# Editing a minibinder against a Stutzerimonas BRO family protein

The target, a BRO family protein from Stutzerimonas or possibly one domain of it: MRLSVHHEHDGRLWFDGNEVARLLDYSDGALAIHQYCRVEGLSFGEGDHPEPRLDLENVYRLAFASRSAYAPRFSAWLTHRLLPQLCNPKSSCVHLFGRQLQILDWQDDWWIRMRDVVEAFDIGRTVR

The starting binder, 64 residues long: QKASDFLSPEDKRRFISILKEKLREEKEENGNTSLDFIARPSGEEKRFLKRLIEIVQKKERELQ

Predicted structure:
């Protein structure tokens, strides 16, 4: 699996949005990016035909919105193979009465799936 | 047993309030009514969630 990455100073990463959409098997990558990505994490390359560039949060947003069978594999590869080579985040798993909460600790933030938080504390009915 | 059952009523109310606000924000900003998005707690929210996890894990150890 190959994905173009652009480094900024201070460790900020930008990913080629067309490549991400293709790896996730979106039929209309531009529509998917428009629909699921936040504008704060969207940028464009230079030149006559600038490509969309996604920050890491927007990459995960596309992966989580995807119905493709490749999406779980892409997320695992990104988290456990690509990111450790680029910026070395810490990944851990917390157990709460037999339920799991996966945490990515990066740049002083925790990155957690909302579904995992809700399910680990078993409070889904109360918050919906 | 549920992890949330071991939180104080005050901590549980604060936790639920935070989660509901994040769900509301995601729906408003992106039209997403599901739980399939990234929560990024930082600062006070990160410290609070870390404390809730510690409380539940301590209780779990006490029950073993």
């Amino acid at each position: 699996m190959r994905l173009s990455v652009h480094h900024e100073h201070d460790g900020r990463l930008w990913f080629d949005g067309n490549e991400v959409a293709r790896l996730l098997d979106y039929s209309d990558g531009a529509l998917a990016i428009h629909q699921y990505c936040r504008v704060e994490g969207l940028s464009f390359g230079e030149g006559d035909h600038p490509e969309p560039r996604l920050d890491l949060e927007n990459v995960y947003r596309l992966a989580f919105a995807s119905r493709s069978a490749y999406a779980p594999r892409f997320s695992a590869w990104l988290t456990h193979r690509l990111l450790p080579q680029l910026c070395n985040p810490k990944s851990s798993c917390v157990h709460l009465f037999g339920r799991q909460l996966q945490i990515l600790d990066w740049q002083d933030d925790w990155w957690i799936r909302m579904r995992d938080v809700v399910e680990a504390f078993d409070i889904g009915r109360t918050v919906r | 047993q549920k992890a949330s059952d071991f939180l104080s009523p005050e901590d549980k109310r604060r936790f639920i309030s935070i989660l509901k606000e994040k769900l509301r924000e995601e729906k408003e900003e992106n039209g997403n009514t599901s739980l399939d998005f990234i929560a990024r707690p930082s600062g006070e929210e990160k410290r609070f969630l870390k404390r809730l996890i510690e409380i539940v894990q301590k209780k779990e150890r006490e029950l073993q």

The site is a hydrophobic surface with charged margins. Binder helix 1 lies against target M114, V117, F121, I123 and V127, and helix 2 against target L96, F97, W110 and F121. The connecting loop pairs its backbone with the target's between W110 and R115.

All structures and outcomes here are computed, and none has been checked by experiment. Each design edits the best binder so far, the parent.

## 1. L35Y+K46Y

Binder L35 packs on target R115 and V118. Binder K46 forms a salt bridge with target D105, hydrogen-bonds to the D108 backbone and rests on W110. Taken together, the edits appear to disfavor binding in the prediction.

Y35 adds contacts with target M114 and V127, but Y46 keeps only W110. Losing the lysine's polar bonds may be the cost, though neither edit is isolated.

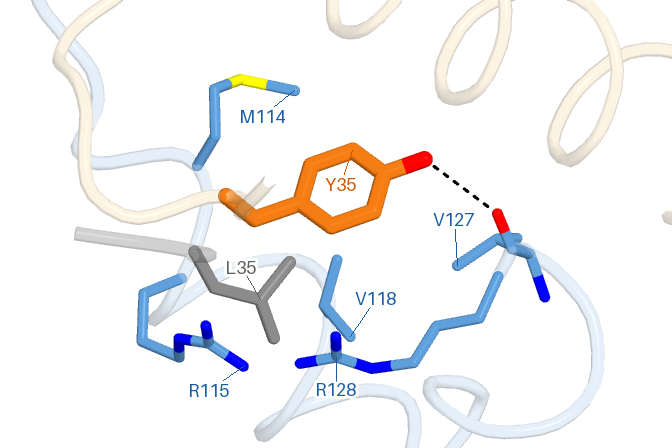
L35Y beside target M114, R115, V118 and V127, with the old side chain gray, the new one orange and target residues blue. In every panel, a dashed line is a polar contact in that particular model; the text goes by what most predictions agree on, which may be fewer bonds.

## 2. Q1L+K2D

Binder Q1 grazes target F97, and binder K2 lies against target D122. The predicted effect on affinity is strongly detrimental.

No reliable pose emerges. An aspartate beside target D122 could be repelled, but the leucine may also contribute.

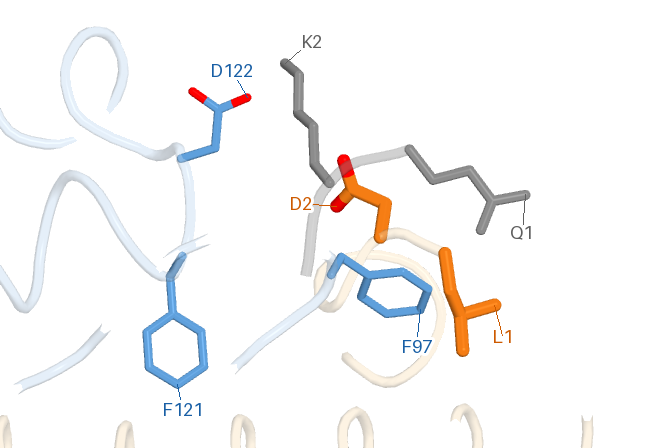
Q1L+K2D laid onto the parent's pose, near target F97, F121 and D122.

## 3. F15K+P41K

Binder F15 sits among target V117, F121 and I123. Binder P41 rests on target W110 and hydrogen-bonds to its backbone. Think of this pair as a large downgrade to predicted binding.

The binder cannot be placed confidently. Both edits put charge against hydrophobic surface, and either might be enough.

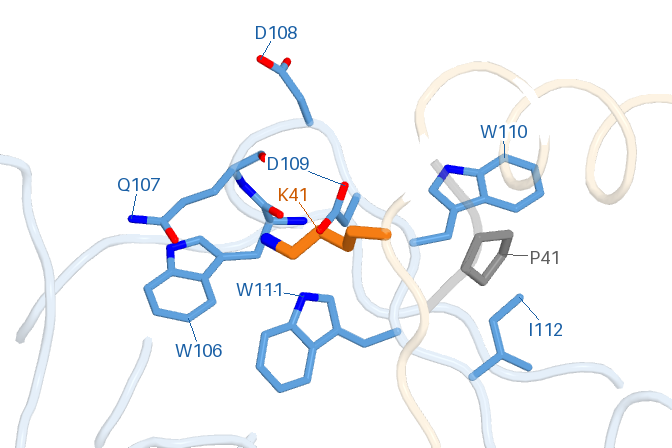
P41K laid onto the parent's pose, beside target W106 through I112.

## 4. K20V+Q57F

Binder K20 touches target V127, while binder Q57 packs on target L96 and hydrogen-bonds to the H95 backbone. Compared with the parent, this design shows essentially no change in predicted affinity.

V20 keeps the V127 contact, and F57 only brushes target H95 and L96. The glutamine's hydrogen bond seems dispensable here. The parent stays.

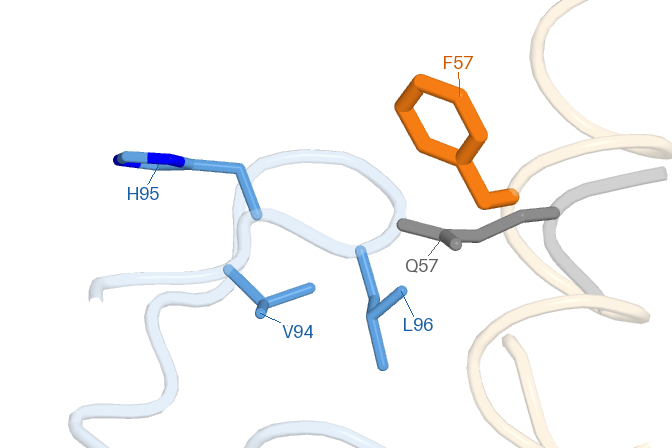
Q57F beside target V94, H95 and L96.

## 5. L35D

Binder L35 packs on target R115 and V118 and makes a backbone hydrogen bond with R115. Taken on its own, L35D is predicted to be about neutral for binding.

D35 keeps that bond and trades the V118 contact for salt bridges with target R115 and R128. In this parent, charge pairing perhaps offsets the lost packing. The edit is not kept.

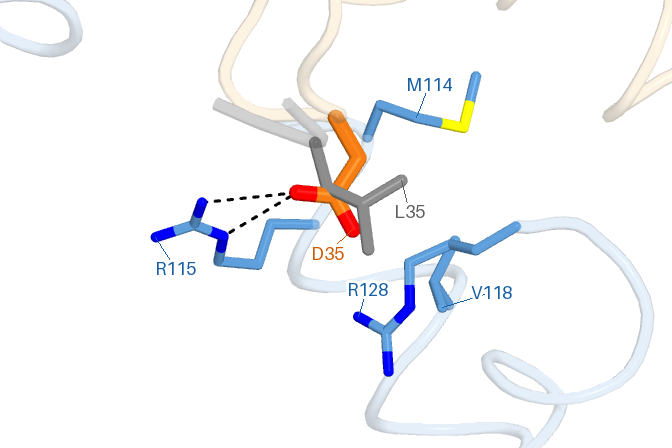
L35D among target M114, R115, V118 and R128.

## 6. R40W+S42N

Binder R40 forms salt bridges with target E57 and D109 and lies on W111. Binder S42 hardly reaches target D109. The expected effect on affinity is severely detrimental.

W40 packs on target I112 and bonds to the W110 backbone, but both salt bridges vanish, and N42 finds no stable partner. Helix 1 also loses contacts. Removing the arginine is the likelier cause, though the pair cannot prove it.

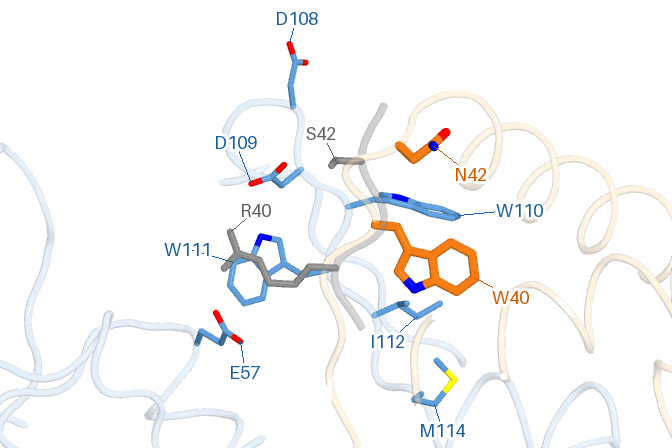
R40W+S42N near target E57, D109, W110, W111 and I112.

## 7. D36L+E60L

Binder D36 pairs with target R113 and R115. Binder E60 packs on target F97 and hydrogen-bonds to its backbone. Think of these edits as a major downgrade to modelled binding.

There is no trustworthy pose to inspect. Leucine cannot neutralize the two target arginines, a plausible cost, but E60L may share the blame.

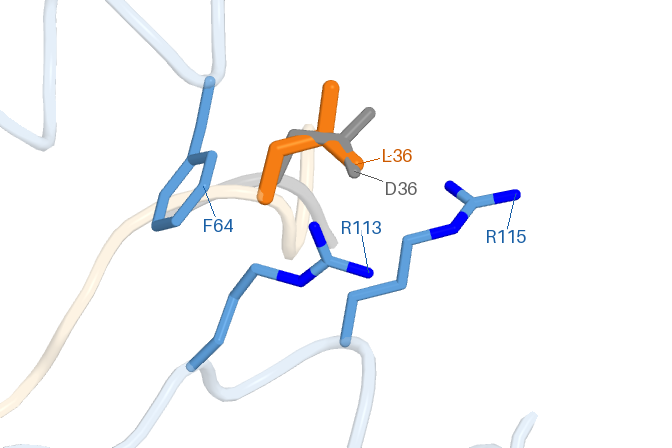
D36L beside target F64, R113 and R115.

## 8. I16T

Binder I16, on helix 1, packs on target T126 and V127. Against the parent, the binder carrying I16T shows a gain in predicted affinity.

T16 touches the same two residues. Elsewhere, binder Q1, S4 and N30 now pack on target F97, I123 and R38, respectively. A smaller side chain may let the binder settle differently, though the local contacts do not explain the gain. This design becomes the parent.

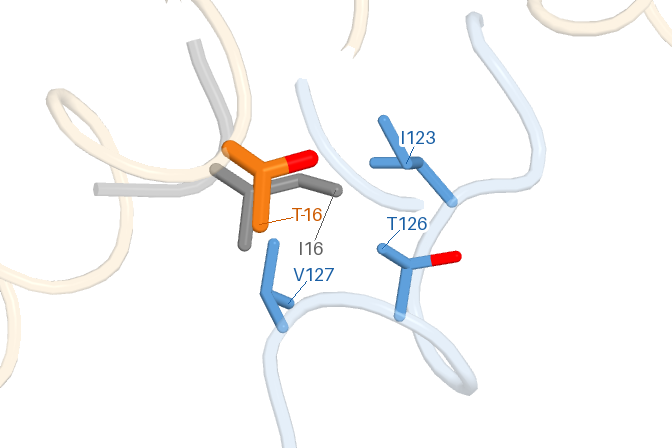
I16T beside target I123, T126 and V127.

## 9. L52Q+Q57L

Binder L52 packs on target F121, and binder Q57 contacts target H95 and L96. Taken together, the edits appear to disfavor binding strongly in the model.

Q52 makes no lasting target contact, while L57 packs on target V94 and L96. Binder S4 also loses its backbone-to-backbone bond with target F121. Weaker support around F121 could matter, but so could the leucine at 57.

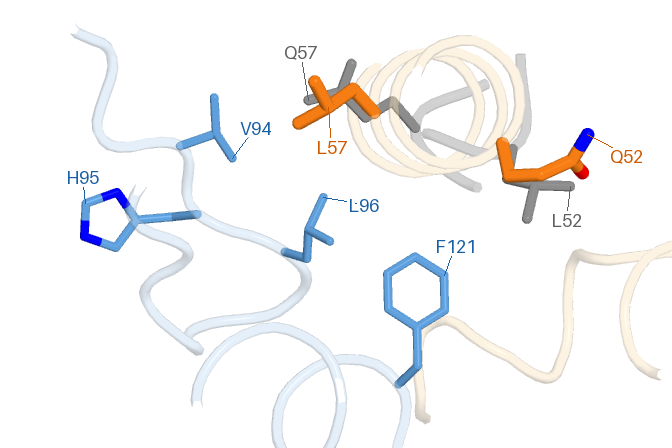
L52Q+Q57L near target V94, H95, L96 and F121.

## 10. L35D

The edit returns in the I16T parent, where binder L35 still packs on target R115 and V118. The predicted effect on affinity is detrimental.

D35 touches target M114 and pairs with R115, but lacks the R128 salt bridge of design 5. One bridge may not repay the lost V118 packing. The same edit can fare differently in a different parent.

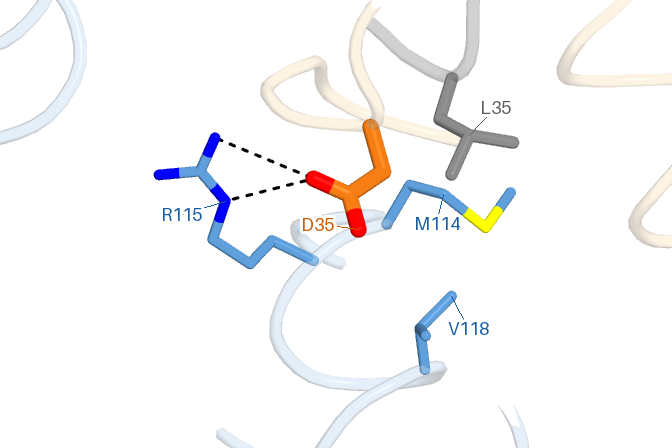
L35D among target M114, R115 and V118.

## 11. F37Y+R40V

Binder F37 packs on target M114 and bonds to its backbone, while binder R40 bridges target E57 and D109. Think of the pair as a steep downgrade to expected binding.

No convincing pose is found. This second replacement of R40 strengthens the suspicion that it matters, although the tyrosine's hydroxyl could also be unwelcome.

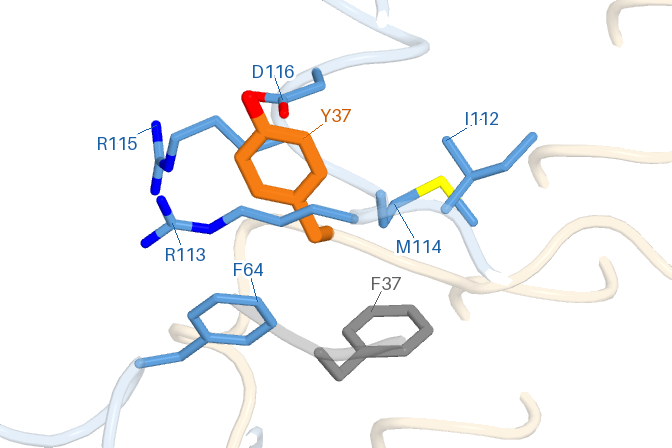
F37Y laid onto the parent's pose, near target F64 and I112 through D116.

## 12. R40M

Binder R40 lays its side chain on target W111 and pairs its charge with target E57 and D109. Relative to the parent, R40M shows a large loss of predicted affinity.

The pose is again uncertain, and now the edit is isolated. Methionine is long and flexible but uncharged, so the salt bridges are probably what counts. That also fits the tryptophan and valine results.

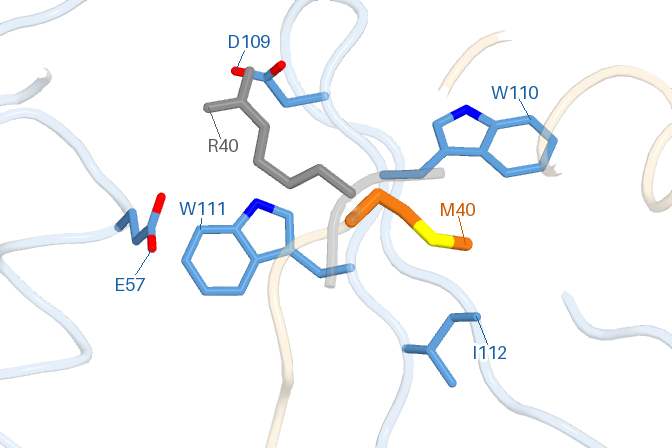
R40M near target E57, D109, W110, W111 and I112.

## 13. E60I

Binder E60 lies on target F97 and hydrogen-bonds to its backbone. Taken on its own, E60I appears binding-neutral in the prediction.

I60 gives up the bond and packs on target L96 and F97, apparently an even trade. This shifts suspicion in design 7 toward D36L, though leucine need not behave like isoleucine. The parent is unchanged.

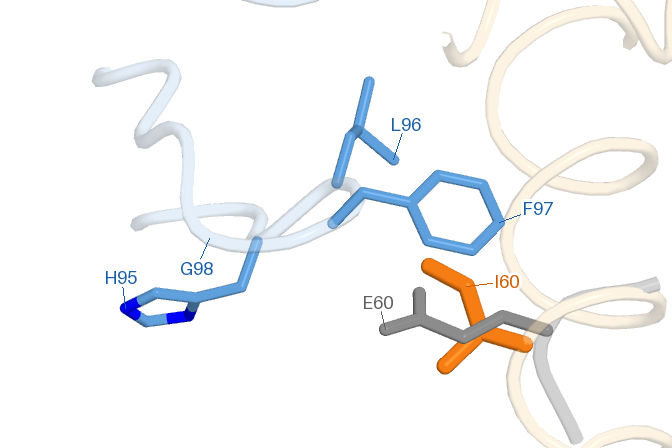
E60I beside target H95, L96, F97 and G98.

## 14. Q57I

Binder Q57 packs on target L96 and hydrogen-bonds to the H95 backbone. The computed effect on affinity is strongly detrimental.

I57 packs on target V94 and L96, as leucine did in design 9, and binder Q1 and N30 lose contacts. The missing hydrogen bond is an inadequate explanation, since phenylalanine lacked it too. Branched aliphatic side chains may fit poorly here, but the contacts do not show why.

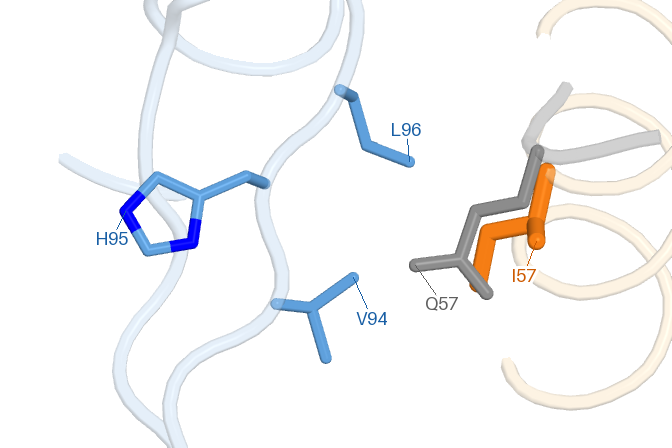
Q57I beside target V94, H95 and L96.

## 15. N32R+I53L

Binder N32, in the connecting loop, has no regular target partner. Binder I53 packs on target W110 and F121. Think of the pair as an upgrade to predicted binding.

R32 lies against target Y36. L53 keeps both aromatic contacts and also reaches target V94, L96 and L101. Leucine branches farther from the backbone and may fill this pocket better, but neither edit can take sole credit. Both pass into the new parent.

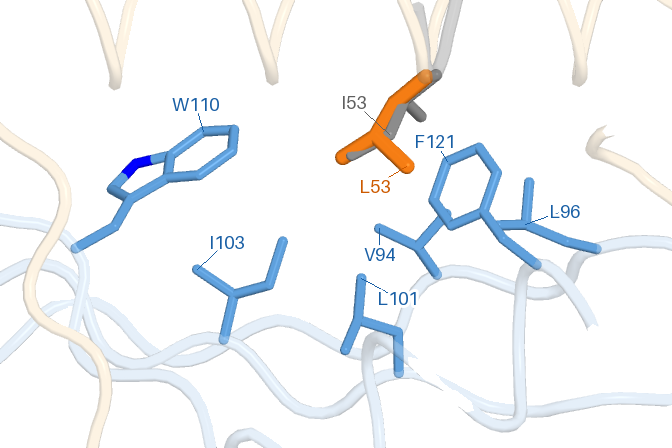
I53L among target V94, L96, L101, I103, W110 and F121.

## 16. L35D+R47K

Binder L35 now packs on target R115, V118 and R128, while binder R47 has no steady target contact. In comparison to the parent, this design shows a large loss of predicted affinity.

D35 forms salt bridges with both target arginines but leaves V118, and K47 stays clear of the target. Those same bridges accompanied a neutral result in design 5, so they do not explain the difference. Leucine may be worth more in this parent, or R47K may carry a hidden cost.

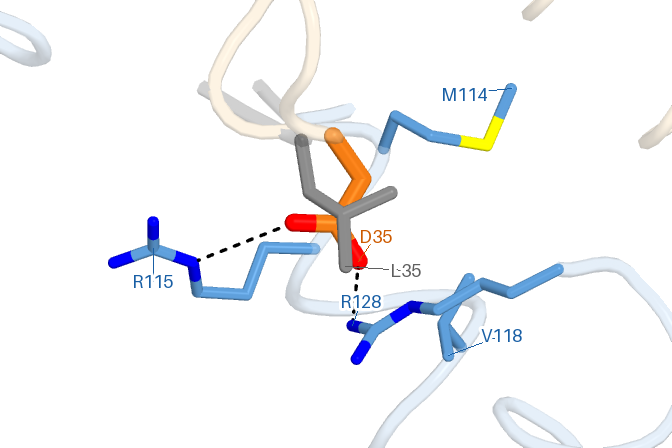
L35D among target M114, R115, V118 and R128.

## What the target wants

The best binder is design 15, carrying I16T+N32R+I53L, with a confidently modelled interface and far better predicted binding than the start: QKASDFLSPEDKRRFTSILKEKLREEKEENGRTSLDFIARPSGEEKRFLKRLLEIVQKKERELQ

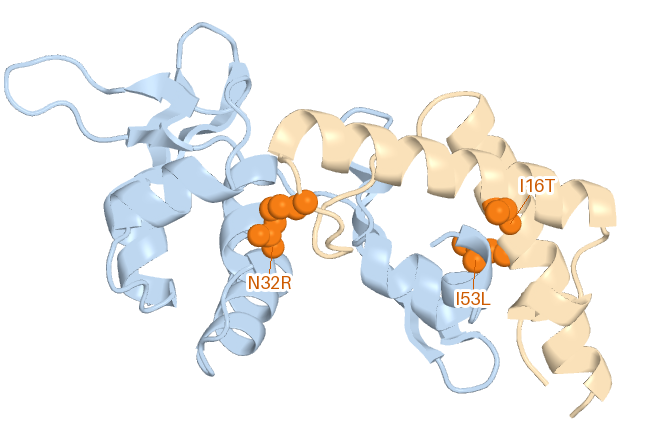
The final complex, with the target pale blue, the binder pale orange and side chains that differ from the start as orange spheres.

In the connecting loop, the predictions most clearly favor arginine at binder position 40, facing target E57 and D109. They also favor leucine at 35, against target V118: aspartate never improves on it, even with salt bridges. On weaker, paired evidence, they support keeping binder D36 opposite target R113 and R115, and binder K46 opposite target D105.

On the helices, they favor threonine over isoleucine at binder position 16. They favor leucine at 53, in the pocket between target L96, W110 and F121, jointly with loop arginine 32 on target Y36. Binder F15 is best left hydrophobic, though it was never changed alone, and position 60 accepts glutamate or isoleucine against target F97.

The modelled results argue against an uncharged residue at binder position 40 and against isoleucine, and possibly leucine, at 57. More tentatively, they discourage lysine at 15 or 41 and an acid beside target D122.